A protein surface rich in charged and polar side chains is already well served by water, and a binder must make up for the water it displaces. The site considered here, on a bacterial pentapeptide repeat protein, posed this problem with a mixture of carboxylates, amides, a histidine and an arginine spread over strands and loops. All structures and binding effects described, however plausible, were predicted and not measured.

Target sequence: MMTYFIDNYPEEEYRAQTFEQLTIQAEQITHKTLDECVFQECTFQETRFHGCRFLHCTFKHCDFQLISVKDCTFMNARFEDSRVIGVNWIEASWPARGLLNSLHFVRCVLNHSTFMGLPLKKATFQACLAKDVDFTEANLTQADCTNTDFSQSRFFHTNLTQADFSRARNYAIAAHLNTLKKTKFSLPDAMALLYSLDIMLNE

Starting nanobody, numbered sequentially rather than by an antibody scheme: QVQLVESGGGLVQAGGSLRLSCAASGITGPFWYMAWYRQDPGKQRALVARIYLDGAPRYDDSVKGRFTISRDNAKNTVHLQMNSLKPEDTAVYYCNAKPWDSNDNYWGQGTQVTVSS

Here is the predicted structure of the unmutated complex.
């Protein structure tokens, strides 16, 4: 059964509202401000968010498939136990300084998404599956990247200063092409950094 | 190929209990959730209970307090303990599973549960 968001939620602003078990398909949702809202077990398929503001929102057990976030604002938006696949985050509106803590993903699937060039200081990518994700030129200073699988993800001119990759795996980070200042890693997976140096390791 | 095989259905008196089980084979990654649906003749399948990979359950209001869903991730199995059964619980029960990292959605063939007055 198809449910249109606008039919049930016509207002422009919602605060501390819980949205449960919505299934939204191919709808354009425009200019909503969602403040301290919680989305639980919602499915957004090919949903086009345009100019929406997600302020201190939590998305738990949600499924985001091929969504658009054009001109959306994210401030302290938290995704938990969710699938967030194939999202082009570049389309959103990002402050030039990146001073606000914007995105947090915990136990999410982020496959095929791009964060290229984004100001994501203190972002969270904890315990995620992040296959084929583009972090080229992203600012991930102090990001929590712990326990995440980064298979086939790209790190090129990425600022990883003080980022935490403890227990992360399958990353390919060329040490000379990225900023690695006080970046935390775990053995043995950190051996991947040595492979980028064109050296021979004897046992 | 992924296959879901249900077991544990049958005939039971009102007030009785049954335990449904569903075992998955042919999968190489975890399911994001496993679930039980039920279907009355001529109606759409309706969610009975769902359990996510993190162990969080969800129940339809009509079964809360009477049914308990659980999963064993090592064995790729899901169970539905059905207590205090009522005649209105009579239906075909289907196992359902959704992978963590794909858009696939798998269904079993169903198992009949019949609750007599």
């Amino acid at each position: 059964m198809m449910t249109y968001f606008i039919d049930n939620y016509p207002e422009e602003e919602y605060r501390a509202q819980t949205f449960e078990q919505l299934t939204i398909q191919a709808e354009q949702i425009t200019h909503k401000t969602l403040d301290e809202c919680v989305f639980q077990e919602c499915t957004f398929q090919e949903t086009r968010f345009h100019g929406c503001r997600f302020l201190h929102c939590t998305f738990k057990h949600c499924d985001f498939q091929l969504i658009s976030v054009k001109d959306c604002t994210f401030m302290n938006a938290r995704f938990e136990d969710s699938r967030v696949i194939g999202v082009n985050w570049i389309e959103a509106s990002w402050p030039a300084r990146g001073l606000l803590n914007s995105l947090h993903f915990v136990r999410c699937v982020l496959n095929h998404s791009t964060f290229m060039g984004l100001p994501l200081k203190k972002a969270t990518f904890q315990a995620c599956l992040a296959k084929d994700v583009d972090f080229t030129e992203a600012n991930l200073t102090q990001a929590d990247c712990t326990n995440t699988d980064f298979s086939q993800s790209r790190f090129f001119h990425t600022n990883l200063t003080q980022a935490d990759f403890s227990r992360a795996r399958n990353y390919a980070i060329a040490a000379h092409l990225n900023t690695l200042k006080k970046t935390k890693f775990s053995l043995p997976d950190a051996m991947a950094l040595l492979y980028s140096l064109d050296i021979m390791l004897n046992e | 190929q992924v296959q879901l095989v249900e077991s544990g259905g049958g005939l039971v008196q009102a007030g009785g209990s049954l335990r449904l089980s569903c075992a998955a084979s042919g999968i190489t990654g975890p399911f994001w959730y496993m679930a039980w649906y039920r279907q009355d003749p001529g109606k759409q399948r309706a969610l009975v209970a769902r359990i996510y990979l993190d162990g969080a359950p969800r129940y339809d209001d009509s079964v809360k307090g009477r049914f308990t869903i659980s999963r064993d991730n090592a064995k790729n199995t899901v169970h539905l303990q059905m207590n205090s059964l009522k005649p209105e619980d009579t239906a075909v029960y289907y196992c359902n599973a959704k992978p963590w990292d794909s858009n696939d959605n798998y269904w079993g063939q169903g198992t009949q549960v019949t609750v007599s007055s």

The first variant carried Y52→H in the binder's CDR2, where the tyrosine lay against target E41 and H61. The predicted consequence for complex formation was a large loss. No reliable pose emerged, perhaps because the smaller, more polar ring covered this patch poorly. The starting nanobody remained the working design.

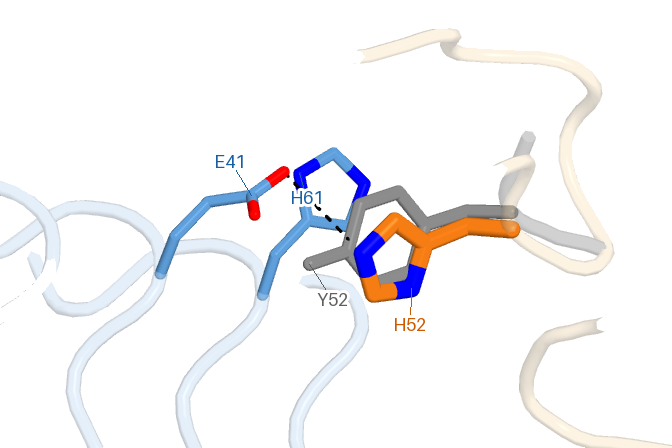
Y52→H beside target E41 and H61, with the old side chain in gray, the new one in orange and target residues in blue. These views use one predicted model apiece and draw its polar contacts as dashes; a bond that most other predictions lack is treated as absent in the text.

In CDR3, S102→E replaced a serine whose backbone was hydrogen-bonded to target R83. The computed effect on binding was detrimental, and the serine stayed. Glutamate preserved the backbone bond but formed no salt bridge with the arginine, so its charge probably brought a cost with nothing in return.

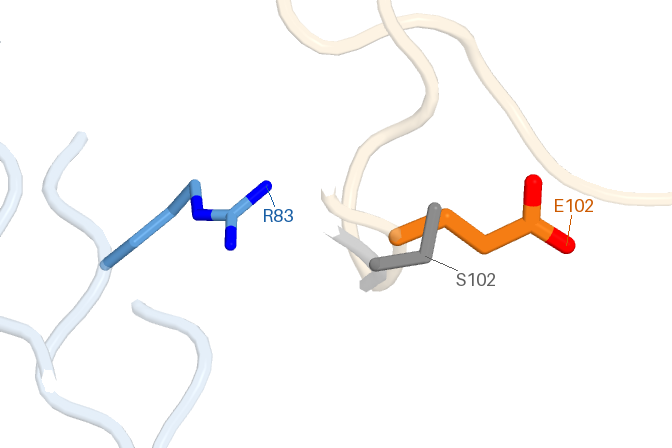
S102→E shown with target R83.

The change W100→V shrank a CDR3 residue that rested on target C108, V109 and L129 and bonded through its backbone to target R83. With valine introduced, binding was expected to weaken greatly, and the change was dropped. The complex could not be modelled with confidence. A short, β-branched side chain may have reached the nonpolar patch poorly or strained the loop.

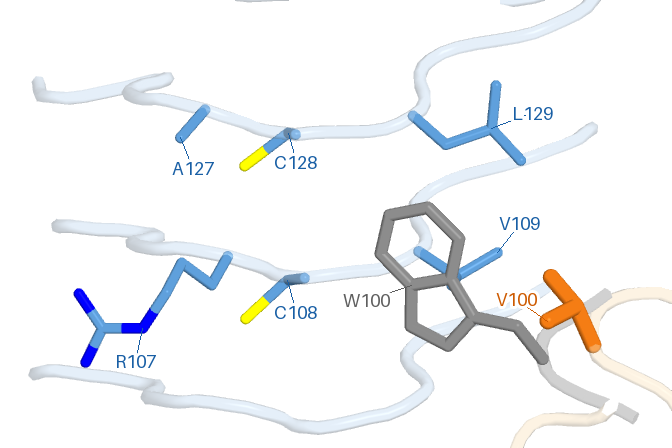
W100→V among target R107, C108, V109, A127, C128 and L129.

In CDR1, W32→D removed an indole that spanned target H61, C62, D63 and R83 and hydrogen-bonded to the backbone of target D81. When this change entered the working design, predicted binding declined steeply, so it was not kept. No dependable pose was found; aspartate presumably gave up the broad contact while bringing negative charge toward the target's carboxylates.

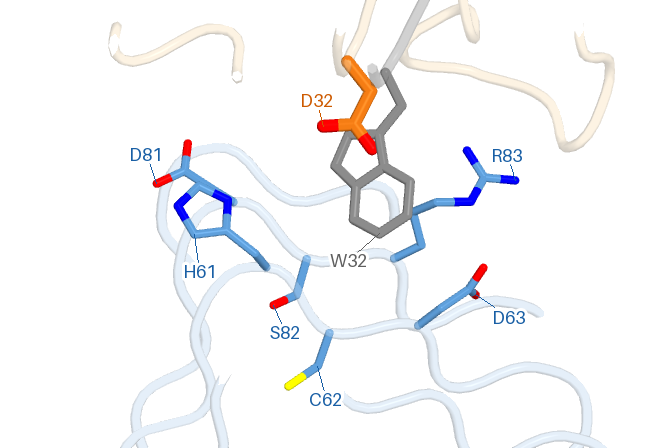
W32→D facing target H61, C62, D63, D81, S82 and R83.

Y52→W enlarged the binder ring that met target E41 and H61. The modelled consequence was a gain, and this variant became the working design. Tryptophan touched the same residues, while binder R58 acquired a salt bridge to target E20. The broader ring may have covered the patch more fully and seated CDR2 more favorably.

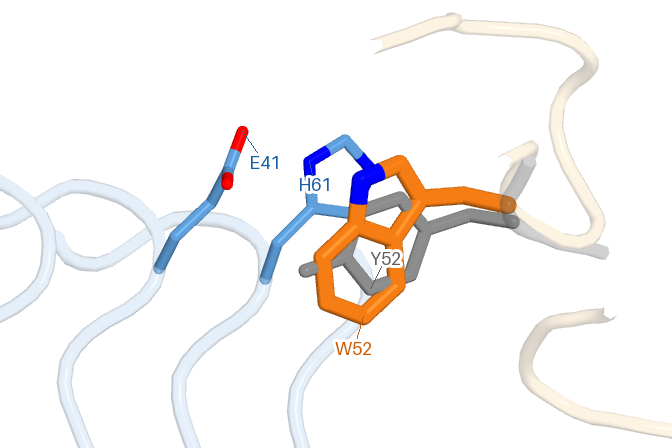
Y52→W beside target E41 and H61.

The next variant combined R58→E in CDR2 with D101→L in CDR3. The arginine had formed salt bridges with target E20 and E41 and leaned on Q21, while the aspartate had touched target L129. The pair's predicted effect was severely detrimental, and neither was retained. No trustworthy pose remained. Charge reversal beside the target glutamates was a likely cause, although the leucine's share could not be separated.

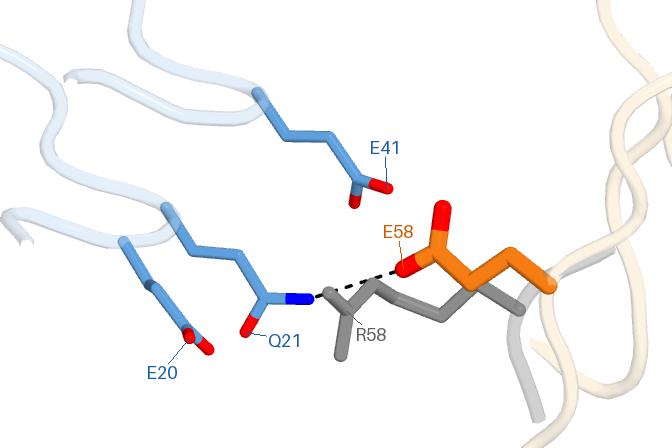
R58→E near target E20, Q21 and E41.

R58→N, made alone, offered those same target residues, E20, Q21 and E41, a short neutral amide. With it in place, binding was expected to weaken sharply, and arginine was kept. The binder again lacked a well-defined placement, suggesting that avoiding repulsion was not enough and that the position needed positive charge, reach or both.

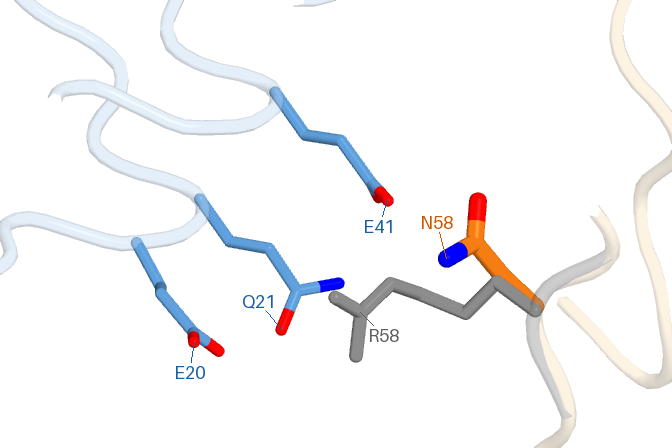
R58→N laid onto the earlier design's pose, with target E20, Q21 and E41.

W32→F put a smaller aromatic ring where the binder's indole lay across target H61, C62, D63 and R83 and bonded to the D81 backbone. On its introduction, computed binding fell far below that of the working design, which stood unchanged. The pose was uncertain, plausibly because phenylalanine, in these surroundings, could not make up for the lost surface and ring NH.

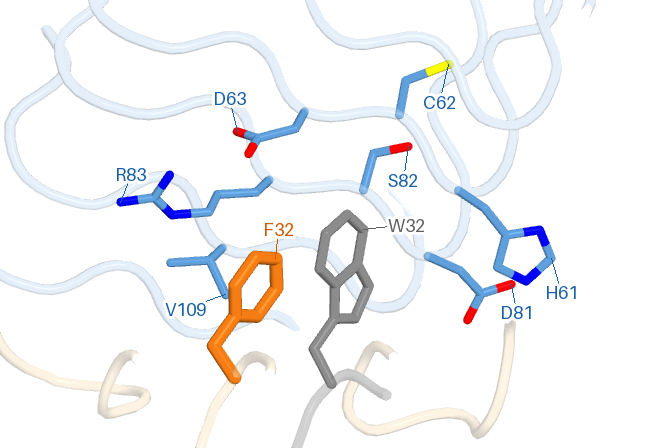
W32→F with target H61, C62, D63, D81, S82, R83 and V109.

In CDR3, N103→S shortened a residue that hydrogen-bonded to target Q65 and R83. The predicted result for the complex was a loss, and asparagine stayed. Serine only grazed R83, apparently too short to sustain the amide's bonds, and a new hydrogen bond from binder R58 to target Q21 did not compensate.

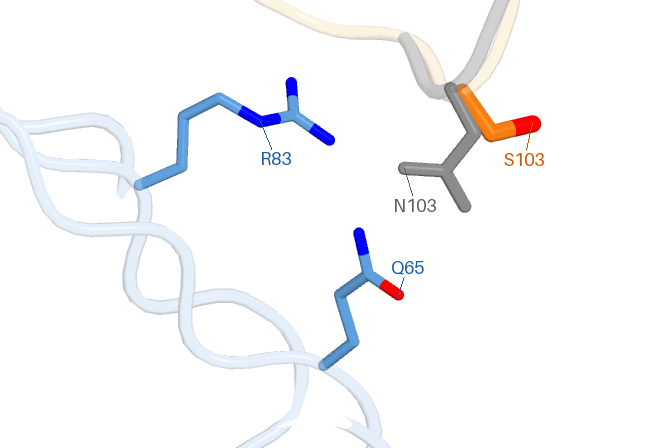
N103→S beside target Q65 and R83.

W32→S was then paired with S102→Y, altering both the binder's contact with the target surface around H61 and D81 and a residue whose backbone bonded to target R83. The modelled effect was strongly unfavorable, and both changes were discarded. No convincing pose was obtained. Loss of the large ring could have sufficed, but the bulky tyrosine may also have contributed.

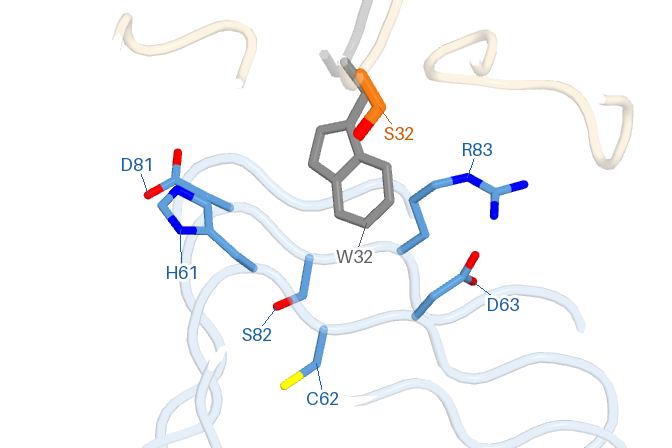
W32→S facing target H61, C62, D63, D81, S82 and R83.

W100→L exchanged the CDR3 tryptophan, which now lay on target V109 and L129 with its backbone bonded to R83. With leucine introduced, binding was expected to improve, and the change joined the working design. L100 kept the backbone bond and the V109 contact, although both it and binder D101 lost their packing against L129. The contacts alone did not explain the gain. Leucine, longer than valine and unbranched at the β-carbon, may have fitted the patch without the bulk of an indole.

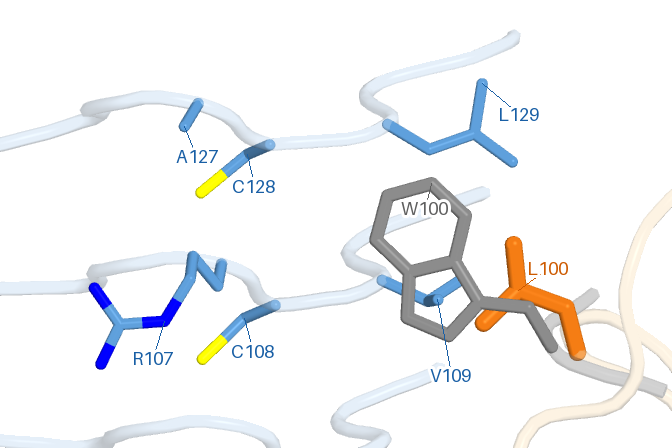
W100→L among target R107, C108, V109, A127, C128 and L129.

On this background, W32→F was combined with P99→A in CDR3. The tryptophan still held target H61, C62, D63, D81 and R83, whereas the proline merely brushed R83. When the pair was introduced, predicted binding dropped steeply, and it was set aside. The lack of a reliable pose echoed W32→F alone, leaving the proline's own role unresolved.

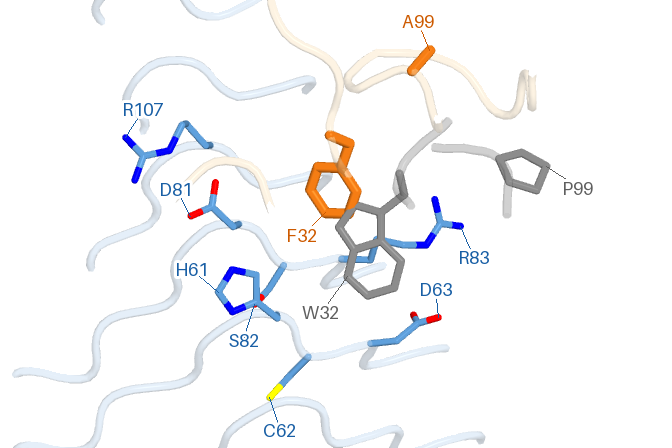
W32→F and P99→A with target H61, C62, D63, D81, S82, R83 and R107.

Another variant joined W32→F, at the same contact with the target, to K98→L, which removed a CDR3 positive charge lying close to target R83. The computed consequence was a gain, and both changes were carried forward. F32 settled against target D81, S82 and R83, L98 lay against R83, and binder D54 gained packing with target H61. Replacing charge repulsion with a nonpolar contact may have let the smaller ring find a different seat. K98→L was never tried alone, so the credit belonged to the pair.

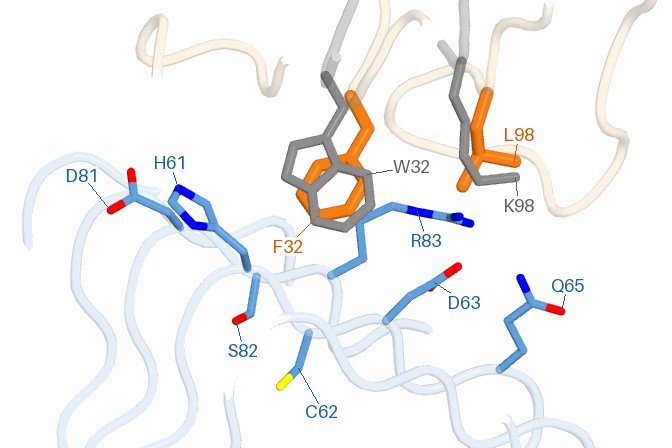
W32→F and K98→L with target H61, C62, D63, Q65, D81, S82 and R83.

W52→Y restored the binder's original residue where tryptophan covered target E41 and H61. Its predicted effect was detrimental, and tryptophan remained. Tyrosine reached the same partners, but binder F32 lost its packing on target D81, hinting that the larger ring helped position the neighboring loop.

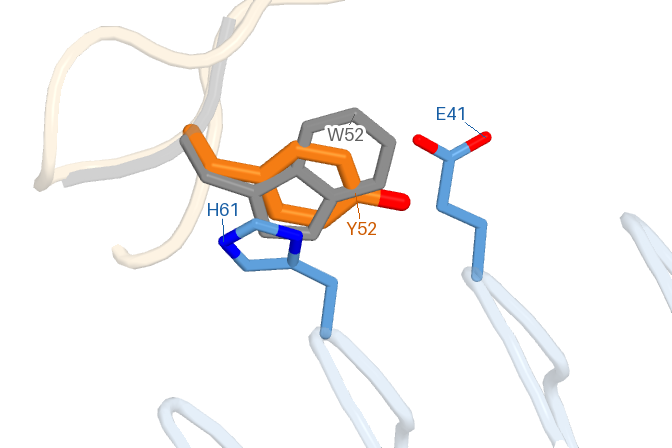
W52→Y beside target E41 and H61.

F32→K placed a flexible cation where the binder's phenyl ring met target D81, S82 and R83. With lysine there, binding was expected to weaken greatly, and phenylalanine was retained. No secure pose resulted. Any attraction to D81 was probably outweighed by the loss of a flat surface and the nearness of R83.

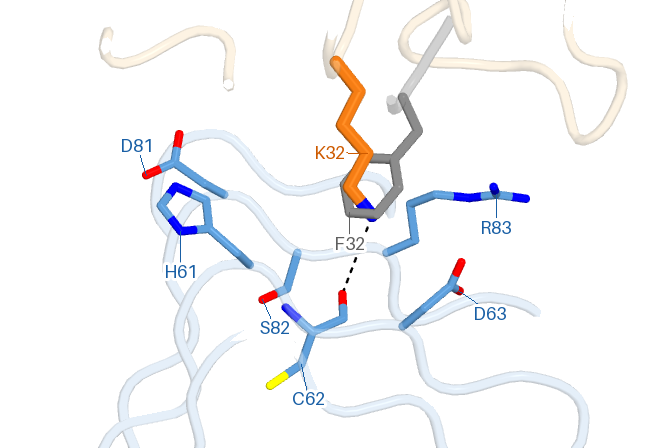
F32→K facing target H61, C62, D63, D81, S82 and R83.

The best design overall carried W32→F, Y52→W, K98→L and W100→L. It was predicted to bind far better than the starting nanobody, with a confidently modelled interface.

Final sequence: QVQLVESGGGLVQAGGSLRLSCAASGITGPFFYMAWYRQDPGKQRALVARIWLDGAPRYDDSVKGRFTISRDNAKNTVHLQMNSLKPEDTAVYYCNALPLDSNDNYWGQGTQVTVSS

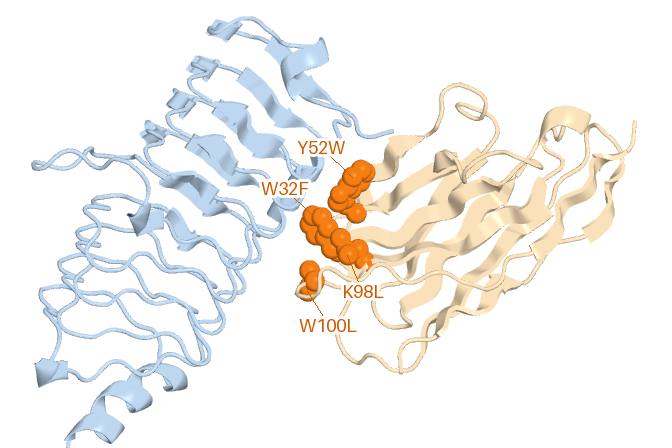
The final complex, with the target in pale blue, the binder in pale orange and side chains that differ from the start as orange spheres.

Taken together, the predictions favored a binder that held two neighboring regions of the target. Around target E20, E41 and H61, they preferred a long cation at binder position 58 and a broad aromatic ring at 52, with tryptophan ahead of tyrosine and histidine far behind. Binder D54 hydrogen-bonded to H61 but was never varied. Around target R83, they favored an aromatic residue at binder position 32, leucine at 100 reaching to target V109, and hydrogen bonds from the backbone of 100 and 102 and from N103. Phenylalanine at 32 was favored only alongside leucine at 98; with lysine there, tryptophan was preferred.

The predictions argued against small polar or charged residues at 32, loss of the arginine at 58, valine at 100 and serine at 103. Nor did they reward the acidic side chains placed near target R83 at 32 or 102. In these models, that arginine was best met by nonpolar packing and neutral hydrogen-bond partners.